# Designing a minibinder for YhbY

The target is the ribosome assembly RNA-binding protein YhbY, from Mycoplasmatota.

Target sequence: MRPVEKGLPMNTLTGKQKSHLRSLAMKKKPLFRIGKEGITPTLLAAIDDYITKNELLKIAFLDASGIVIEELAEALAKLDIAVVQTIGKNFVVYRRNPKLEHGIELPR

Starting minibinder: MKLTEEEVIEIATKAVRRAEKNGEGEYPFNAVFEEVKKELRASGSDYSDPVVIRIVTDVMEKVIEEEEEEEEENN

Modelled complex:
Amino acid sequence: MRPVEKGLPMNTLTGKQKSHLRSLAMKKKPLFRIGKEGITPTLLAAIDDYITKNELLKIAFLDASGIVIEELAEALAKLDIAVVQTIGKNFVVYRRNPKLEHGIELPR
Amino acid sequence: MKLTEEEVIEIATKAVRRAEKNGEGEYPFNAVFEEVKKELRASGSDYSDPVVIRIVTDVMEKVIEEEEEEEEENN
């Protein structure tokens, strides 16, 4: 068990760091699109696997259900994945992986 | 008859592109994953869920990249 830090990883990101992550994601289409089936274990496994290798991911909801959106936010928090941006039904999410040789470098 | 990884990739690619062509314009991850699993069961293939997840994710990423390139070239 790692030492407890104050807040989630999102609480340690500065405004500059969030802006940098948002700019990296700006031109990308959402990779995972969530339909009527909602949040499934398979989807969460895919998110976890992808973000481990890439750190940054854009997700979109095809249905505007507030219940499904809350489910995603809760699942992401349990996986220590920070939400960097929400615009409508699009989520830009981030989880740092210090084991990567060429991970995303954040400005100080 | 068991499918190769290349055949699974082709199945996933067709599933993603079929959703696009049907005017639904969107291919939810779960729908594509289940389509691929259906084909694997029909063929008697034994791919683990993590392998299928990787293949489907890679295919979706490639299709999105191709769509972005086509949109830029239409001028």
């Amino acid at each position: 068990m790692r030492p407890v830090e104050k807040g989630l990883p999102m609480n340690t990101l500065t405004g500059k760091q969030k802006s940098h992550l948002r700019s990296l994601a700006m031109k990308k289409k959402p990779l995972f699109r969530i339909g009527k089936e909602g949040i499934t274990p398979t989807l969460l496994a895919a998110i976890d696997d992808y973000i481990t290798k890439n750190e940054l991911l854009k997700i979109a909801f095809l249905d505007a259900s507030g219940i499904v959106i809350e489910e995603l936010a809760e699942a992401l928090a349990k996986l220590d994945i920070a939400v960097v941006q929400t615009i409508g039904k699009n989520f830009v999410v981030y989880r740092r992986n210090p084991k990567l040789e060429h991970g995303i470098e954040l400005p100080r | 008859m068991k499918l190769t990884e290349e055949e699974v990739i082709e199945i996933a690619t067709k599933a993603v592109r079929r959703a696009e062509k049907n005017g639904e314009g969107e291919y939810p991850f779960n729908a594509v994953f289940e389509e691929v699993k259906k084909e694997l069961r029909a063929s008697g293939s034994d791919y683990s869920d993590p392998v299928v997840i990787r293949i489907v994710t890679d295919v979706m990423e490639k299709v999105i990249e191709e769509e972005e390139e086509e949109e830029e070239e239409n001028n």

All structures and mutation effects here are computed predictions, not measurements.

Design 1. Y27→L + N30→D + M60→A changes binder residues that rest against target R33, hydrogen-bond to target T40 and graze target L31, respectively. With these mutations in place, the target is predicted to be engaged far worse than by the starting design. No reliable complex emerges, so the contacts cannot say which mutation is responsible.

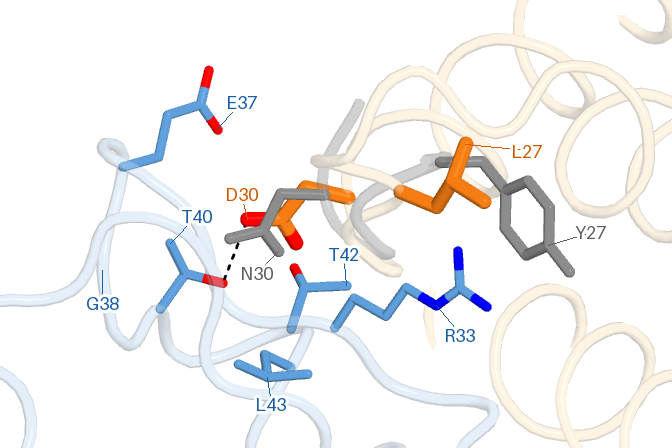
N30→D and Y27→L near target R33, E37 and T40, with old side chains gray, new ones orange and target residues blue. Dashes in these pictures mark polar contacts in a single prediction; the description keeps to bonds found in a majority of the models.

Design 2. Y27→L + I64→H replaces the binder's tyrosine against target R33 and its isoleucine against target K29 and L31. The pair renders the modelled binder less sticky. L27 finds no lasting partner, H64 keeps only L31, and binder E26 loses target L62. Histidine may be a poor substitute where isoleucine covers a leucine and the greasy stem of a lysine, though the loss at 27 could matter as much.

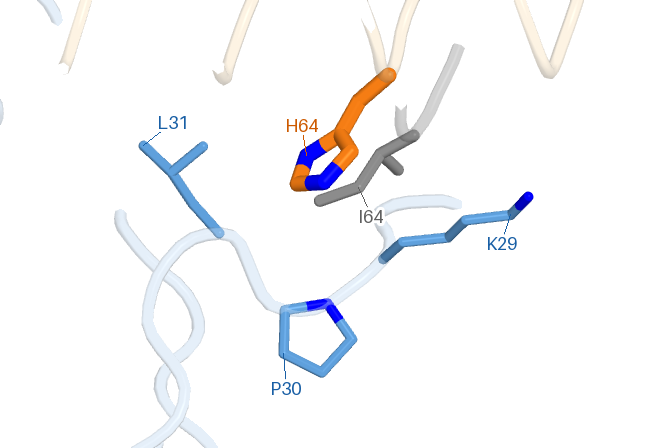
I64→H beside target K29, P30 and L31.

Design 3. In F33→N + I64→K + E68→Q, the outgoing phenylalanine touches target T42, the isoleucine touches target K29 and L31, and the glutamate hydrogen-bonds to K29's backbone. The binder bearing these mutations is predicted to engage the target far less tightly than the starting design. Its placement is uncertain. Making hydrophobic contacts polar, and putting a lysine beside a lysine, are both plausible costs.

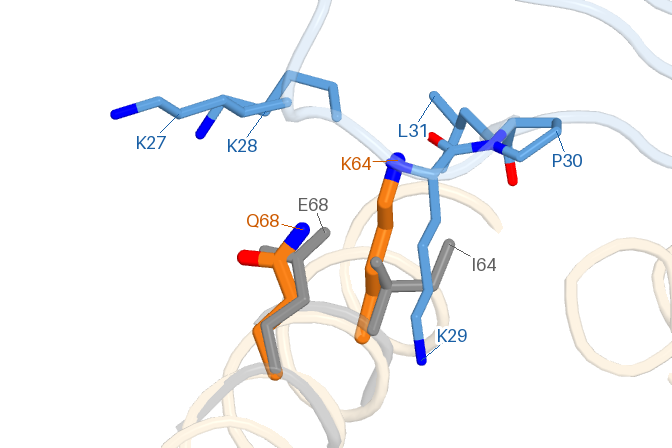
I64→K and E68→Q laid onto the earlier design's pose, near target K27 through L31.

Design 4. F33→Q + I53→S + E67→Y alters the binder's contacts with target T42, where F33 and I53 both sit, and A46, which I53 also reaches. It also removes E67's salt bridge to target K29. Following these mutations, the binder is expected to bind much more weakly. The model cannot settle on a complex, perhaps because glutamine and serine offer too little nonpolar surface to this target helix.

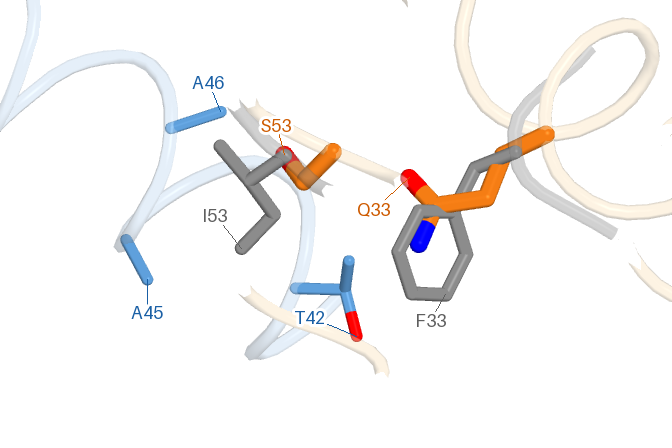
I53→S and F33→Q facing target T42, A45 and A46.

Design 5. P28→D + N30→H + E67→Y changes a binder loop proline lying against target G35 and L62, the asparagine bonded to target T40, and the glutamate paired with target K29. The predicted verdict is essentially unchanged binding. D28 gives up L62 but hydrogen-bonds to G35's backbone, H30 leans on target E37 and T40, and Y67 has no regular partner. Gains and losses may cancel, and the salt bridge from 67 looks dispensable. The starting design stays.

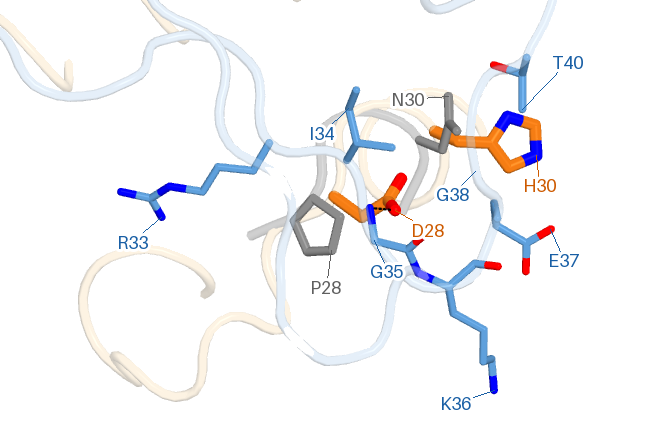
P28→D and N30→H along target R33 through G38 and T40.

Design 6. Y27→V + P28→V + F33→L puts aliphatic side chains where binder rings meet the target: Y27 at R33, P28 at G35 and L62, and F33 at T42. Predicted binding by this variant trails the starting design's. L33 still reaches T42, but both valines only skim the target, suggesting that the binder loop fits less closely.

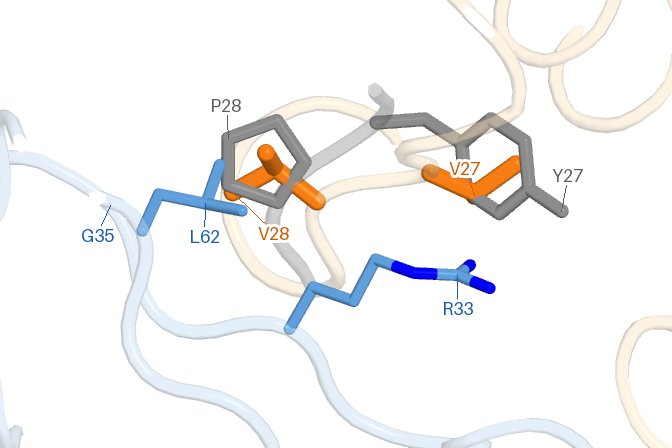
P28→V and Y27→V near target R33, G35 and L62.

Design 7. G25→P + E26→T + S43→R changes a binder loop glycine that brushes target R33, its neighbor against target L62, and a second-helix serine with no regular target contact. With these in place, the target is predicted to be engaged better, making this the best design so far. T26 keeps L62, while P25 and R43 have no consistent partners, so their contacts don't explain the gain. Proline might stiffen the loop in a useful shape. All three mutations carry forward.

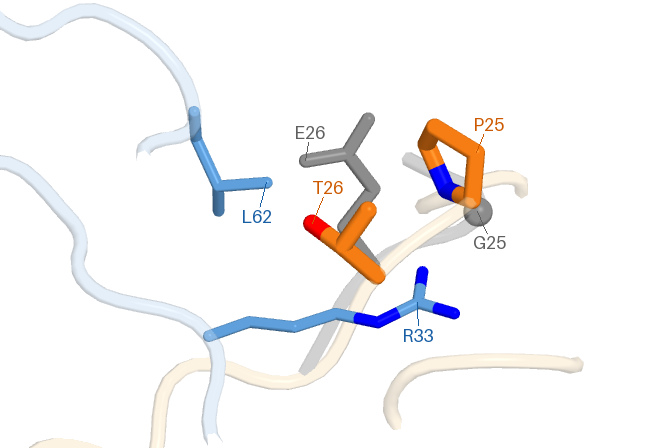
E26→T and G25→P near target R33 and L62.

Design 8. P28→L + F29→Q + F33→Y replaces the binder's proline against target L62, its phenylalanine against target T42, and F29, which nestles among target F32, T42, L43 and A46 while its backbone bonds to target R33. These mutations render the modelled binder far less sticky than the best design so far. No dependable arrangement is found. Putting polar glutamine into F29's largely hydrophobic site is the likeliest cause, though it is not tested alone.

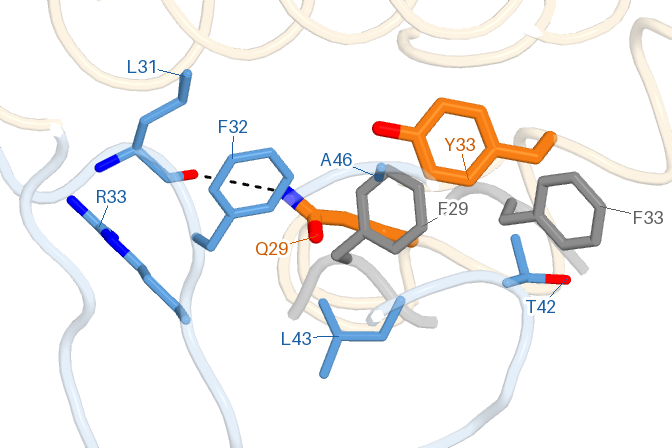
F29→Q and F33→Y among target F32, R33, T42, L43 and A46.

Design 9. In T26→Q + F33→I + R54→E, the original binder residues touch target L62, touch target T42 and graze target K53, respectively. The binder bearing them is predicted to engage the target much less tightly. Q26 loses L62, I33 keeps T42, and binder P25 now meets target R33. E54 forms a salt bridge with K53 but sits close to target D49, whose like charge may outweigh that benefit.

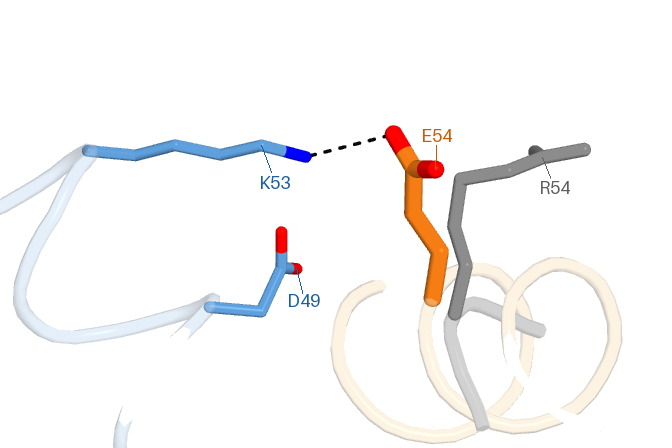
R54→E near target D49 and K53.

Design 10. N30→Y + E68→R replaces a binder glutamate resting on target K29 and the asparagine that now touches target E37 and hydrogen-bonds to target T40 and G38's backbone. Following this pair, the binder is expected to bind far more weakly. The model gives no trustworthy placement. Tyrosine may be too bulky to reproduce asparagine's close bonds with the target loop.

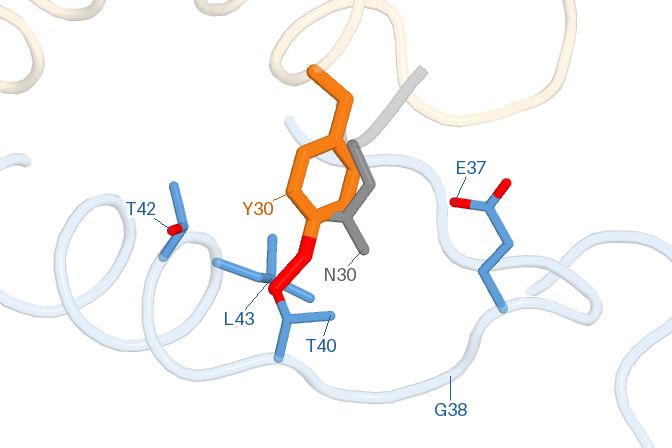
N30→Y beside target E37, G38 and T40.

Design 11. N30→M + I64→Y + E68→A changes that same asparagine, plus the binder's isoleucine against target K29 and L31 and its glutamate against K29. The predicted verdict is sharply reduced binding, again without a well-defined complex. Methionine cannot replace the amide's hydrogen bonds, and tyrosine could crowd L31, but their effects cannot be separated.

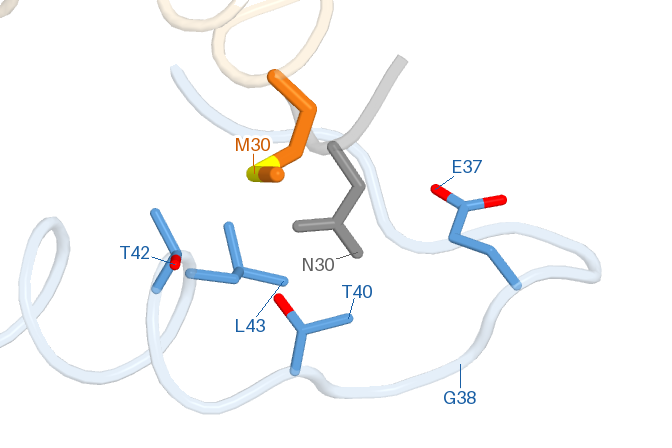
N30→M beside target E37, G38 and T40.

Design 12. F29→Y + N30→Q + E71→N changes the binder's ring in the target's F32 site, its asparagine at target T40, and a glutamate salt-bridged to target K29. Predicted binding by this variant resembles that of the best design so far, which stays. Y29 keeps target F32, L43, A46 and the backbone bond to R33, but not T42. Q30 still bonds to T40, though not G38, N71 loses K29, and binder P25 gains R33. Keeping an aromatic ring and an amide probably preserves what matters most.

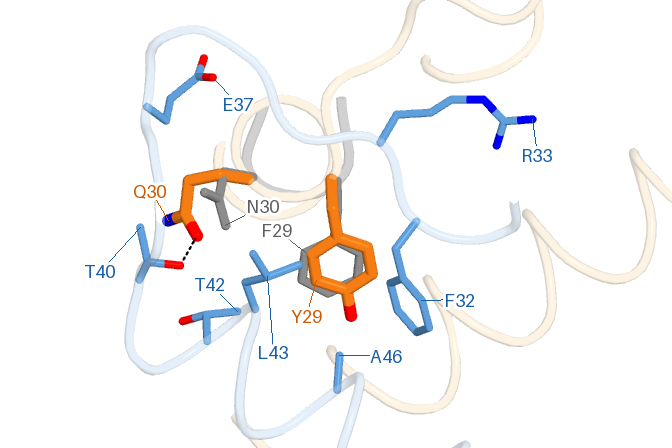
F29→Y and N30→Q with target F32, R33, E37, T40, L43 and A46.

Design 13. P50→L + E67→M changes the binder's third helix, where P50 has no regular target contact and E67 now only brushes target K29. With the pair in place, the target is predicted to be engaged better, and both mutations join the best design so far. L50 lightly touches target D49, and M67 still only brushes K29. Elsewhere, binder R54 gains a salt bridge with D49, and binder P25 meets target R33. Removing the proline may let the helix present R54 better, though neither mutation is isolated.

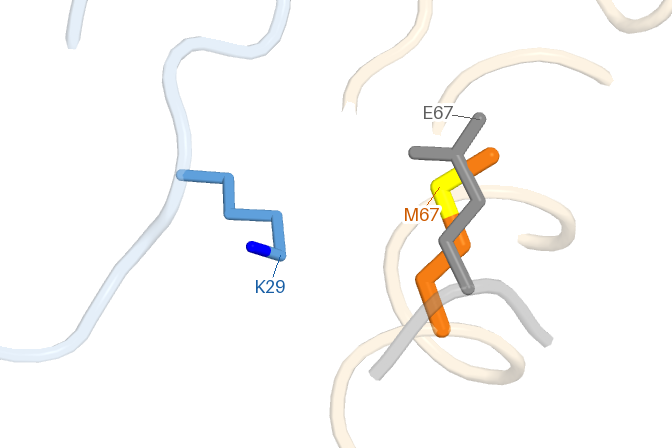
E67→M near target K29.

Design 14. Y27→L + T57→V replaces a binder tyrosine now just grazing target R33 and a threonine against target F32 and Y50. The mutations render the modelled binder less sticky. L27 and V57 keep the same partners, so the contacts don't explain the drop. Y27→L also appears in designs 1 and 2, which makes it a suspect.

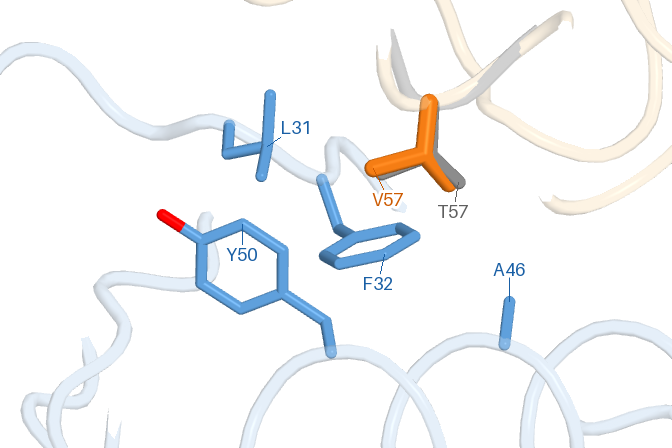
T57→V near target L31, F32, A46 and Y50.

Design 15. G23→T + I53→V changes a binder loop glycine with no regular target contact and the isoleucine spanning target T42 and A46. The binder bearing this pair is predicted to engage the target far less tightly. V53 reaches A46 but not T42, T23 finds no partner, and binder P25 loses target R33. Valine may be too short, or threonine may distort a loop that needs glycine's flexibility.

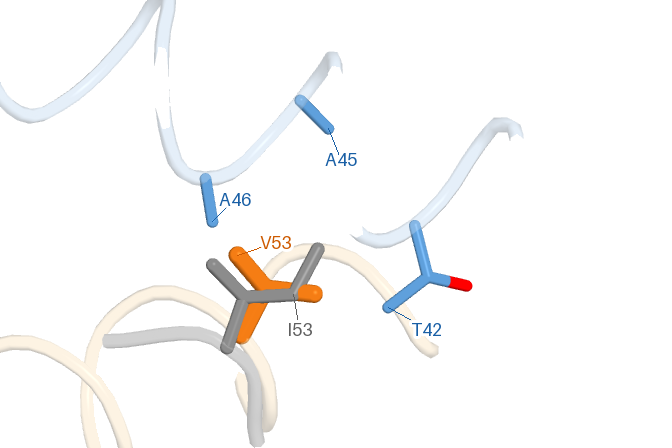
I53→V facing target T42, A45 and A46.

Design 16. Y27→L + N30→D revisits the binder's light contact with target R33 and its asparagine against target E37, G38 and T40. Following these mutations, the binder is expected to bind much more weakly. D30 keeps the T40 bond but brings negative charge near E37, and L27 skims target L31 and R33. Binder T26 gains R33, but binder P28 loses target G35 and L62, and F29's backbone bond to R33 disappears. Repulsion from E37 plausibly displaces this whole stretch.

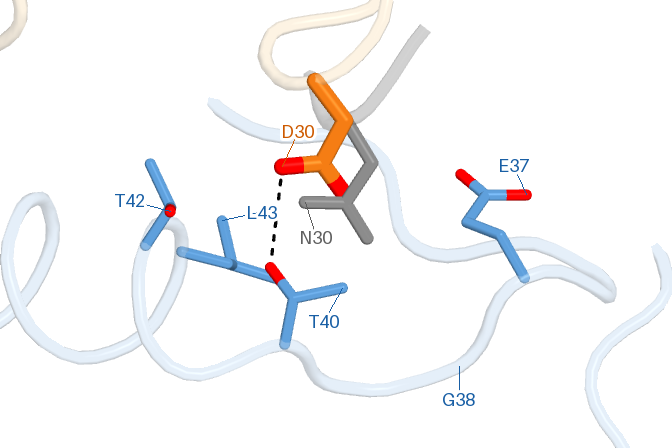
N30→D beside target E37, G38 and T40.

Design 17. F33→Y + E68→R + E71→K changes the binder's ring against target T42, the glutamate bonded to target K29's backbone, and the glutamate salt-bridged to K29. The predicted verdict is improved binding, and all three mutations enter the best design so far. Y33 keeps T42, while R68 and K71 make no lasting target contact. The contacts don't explain the gain, but those glutamates appear unnecessary. The result also suggests that F33→Y and E68→R were not the main problems in designs 8 and 10.

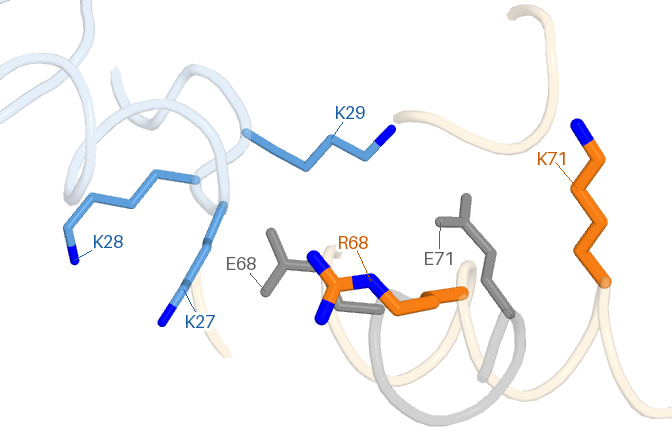
E68→R and E71→K near target K27, K28 and K29.

Design 18. N30→D + I53→V + I64→H alters the binder's contacts with target E37, G38 and T40, with T42 and A46, and with K29 and L31, respectively. Predicted binding by this variant falls far behind the best design so far, and no credible complex forms. Each mutation has appeared in an earlier loss, so their costs may add up.

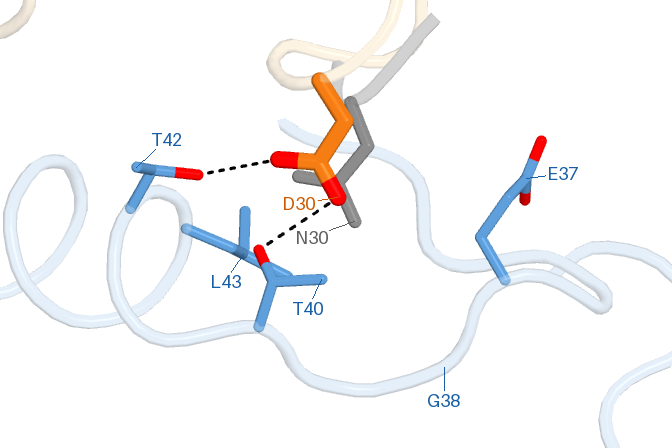
N30→D near target E37, G38, T40, T42 and L43.

The overall best is design 17, with a confidently modelled interface and far better predicted binding than the start. It carries G25→P + E26→T + F33→Y + S43→R + P50→L + E67→M + E68→R + E71→K.

Final minibinder: MKLTEEEVIEIATKAVRRAEKNGEPTYPFNAVYEEVKKELRARGSDYSDLVVIRIVTDVMEKVIEEMREEKEENN

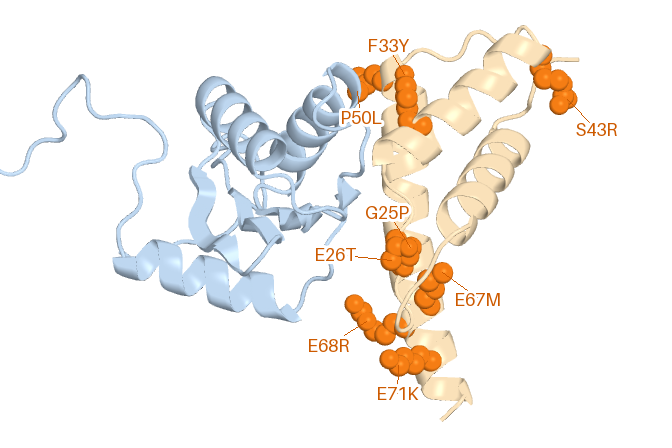
The whole final complex, with the target pale blue, the binder pale orange and side chains that differ from the start as orange spheres.

What does YhbY want from a binder? Mutations always came in groups, so single-position preferences are inferences. The predictions favor an aromatic ring at binder 29, set among target F32, L43 and A46 with its backbone bonded to R33. Beside it, binder 30 suits a neutral polar side chain against target T40: asparagine, with glutamine or histidine apparently tolerated. Aspartate near target E37, tyrosine and methionine appear there only in large losses.

Around this core, the predictions favor an aromatic at binder 33 and isoleucine at 53 to cover target T42, and isoleucine at 64 against target K29 and L31. Binder T57 and E61 meet target Y50 in the best design, and arginine at 54 pairs with target D49, where an acid looks risky. The binder loop fares best with prolines at 25 and 28 and tyrosine at 27. The predictions argue against shrinking the hydrophobic contacts or making them polar, while salt bridges from the binder's tail to target K29 appear optional.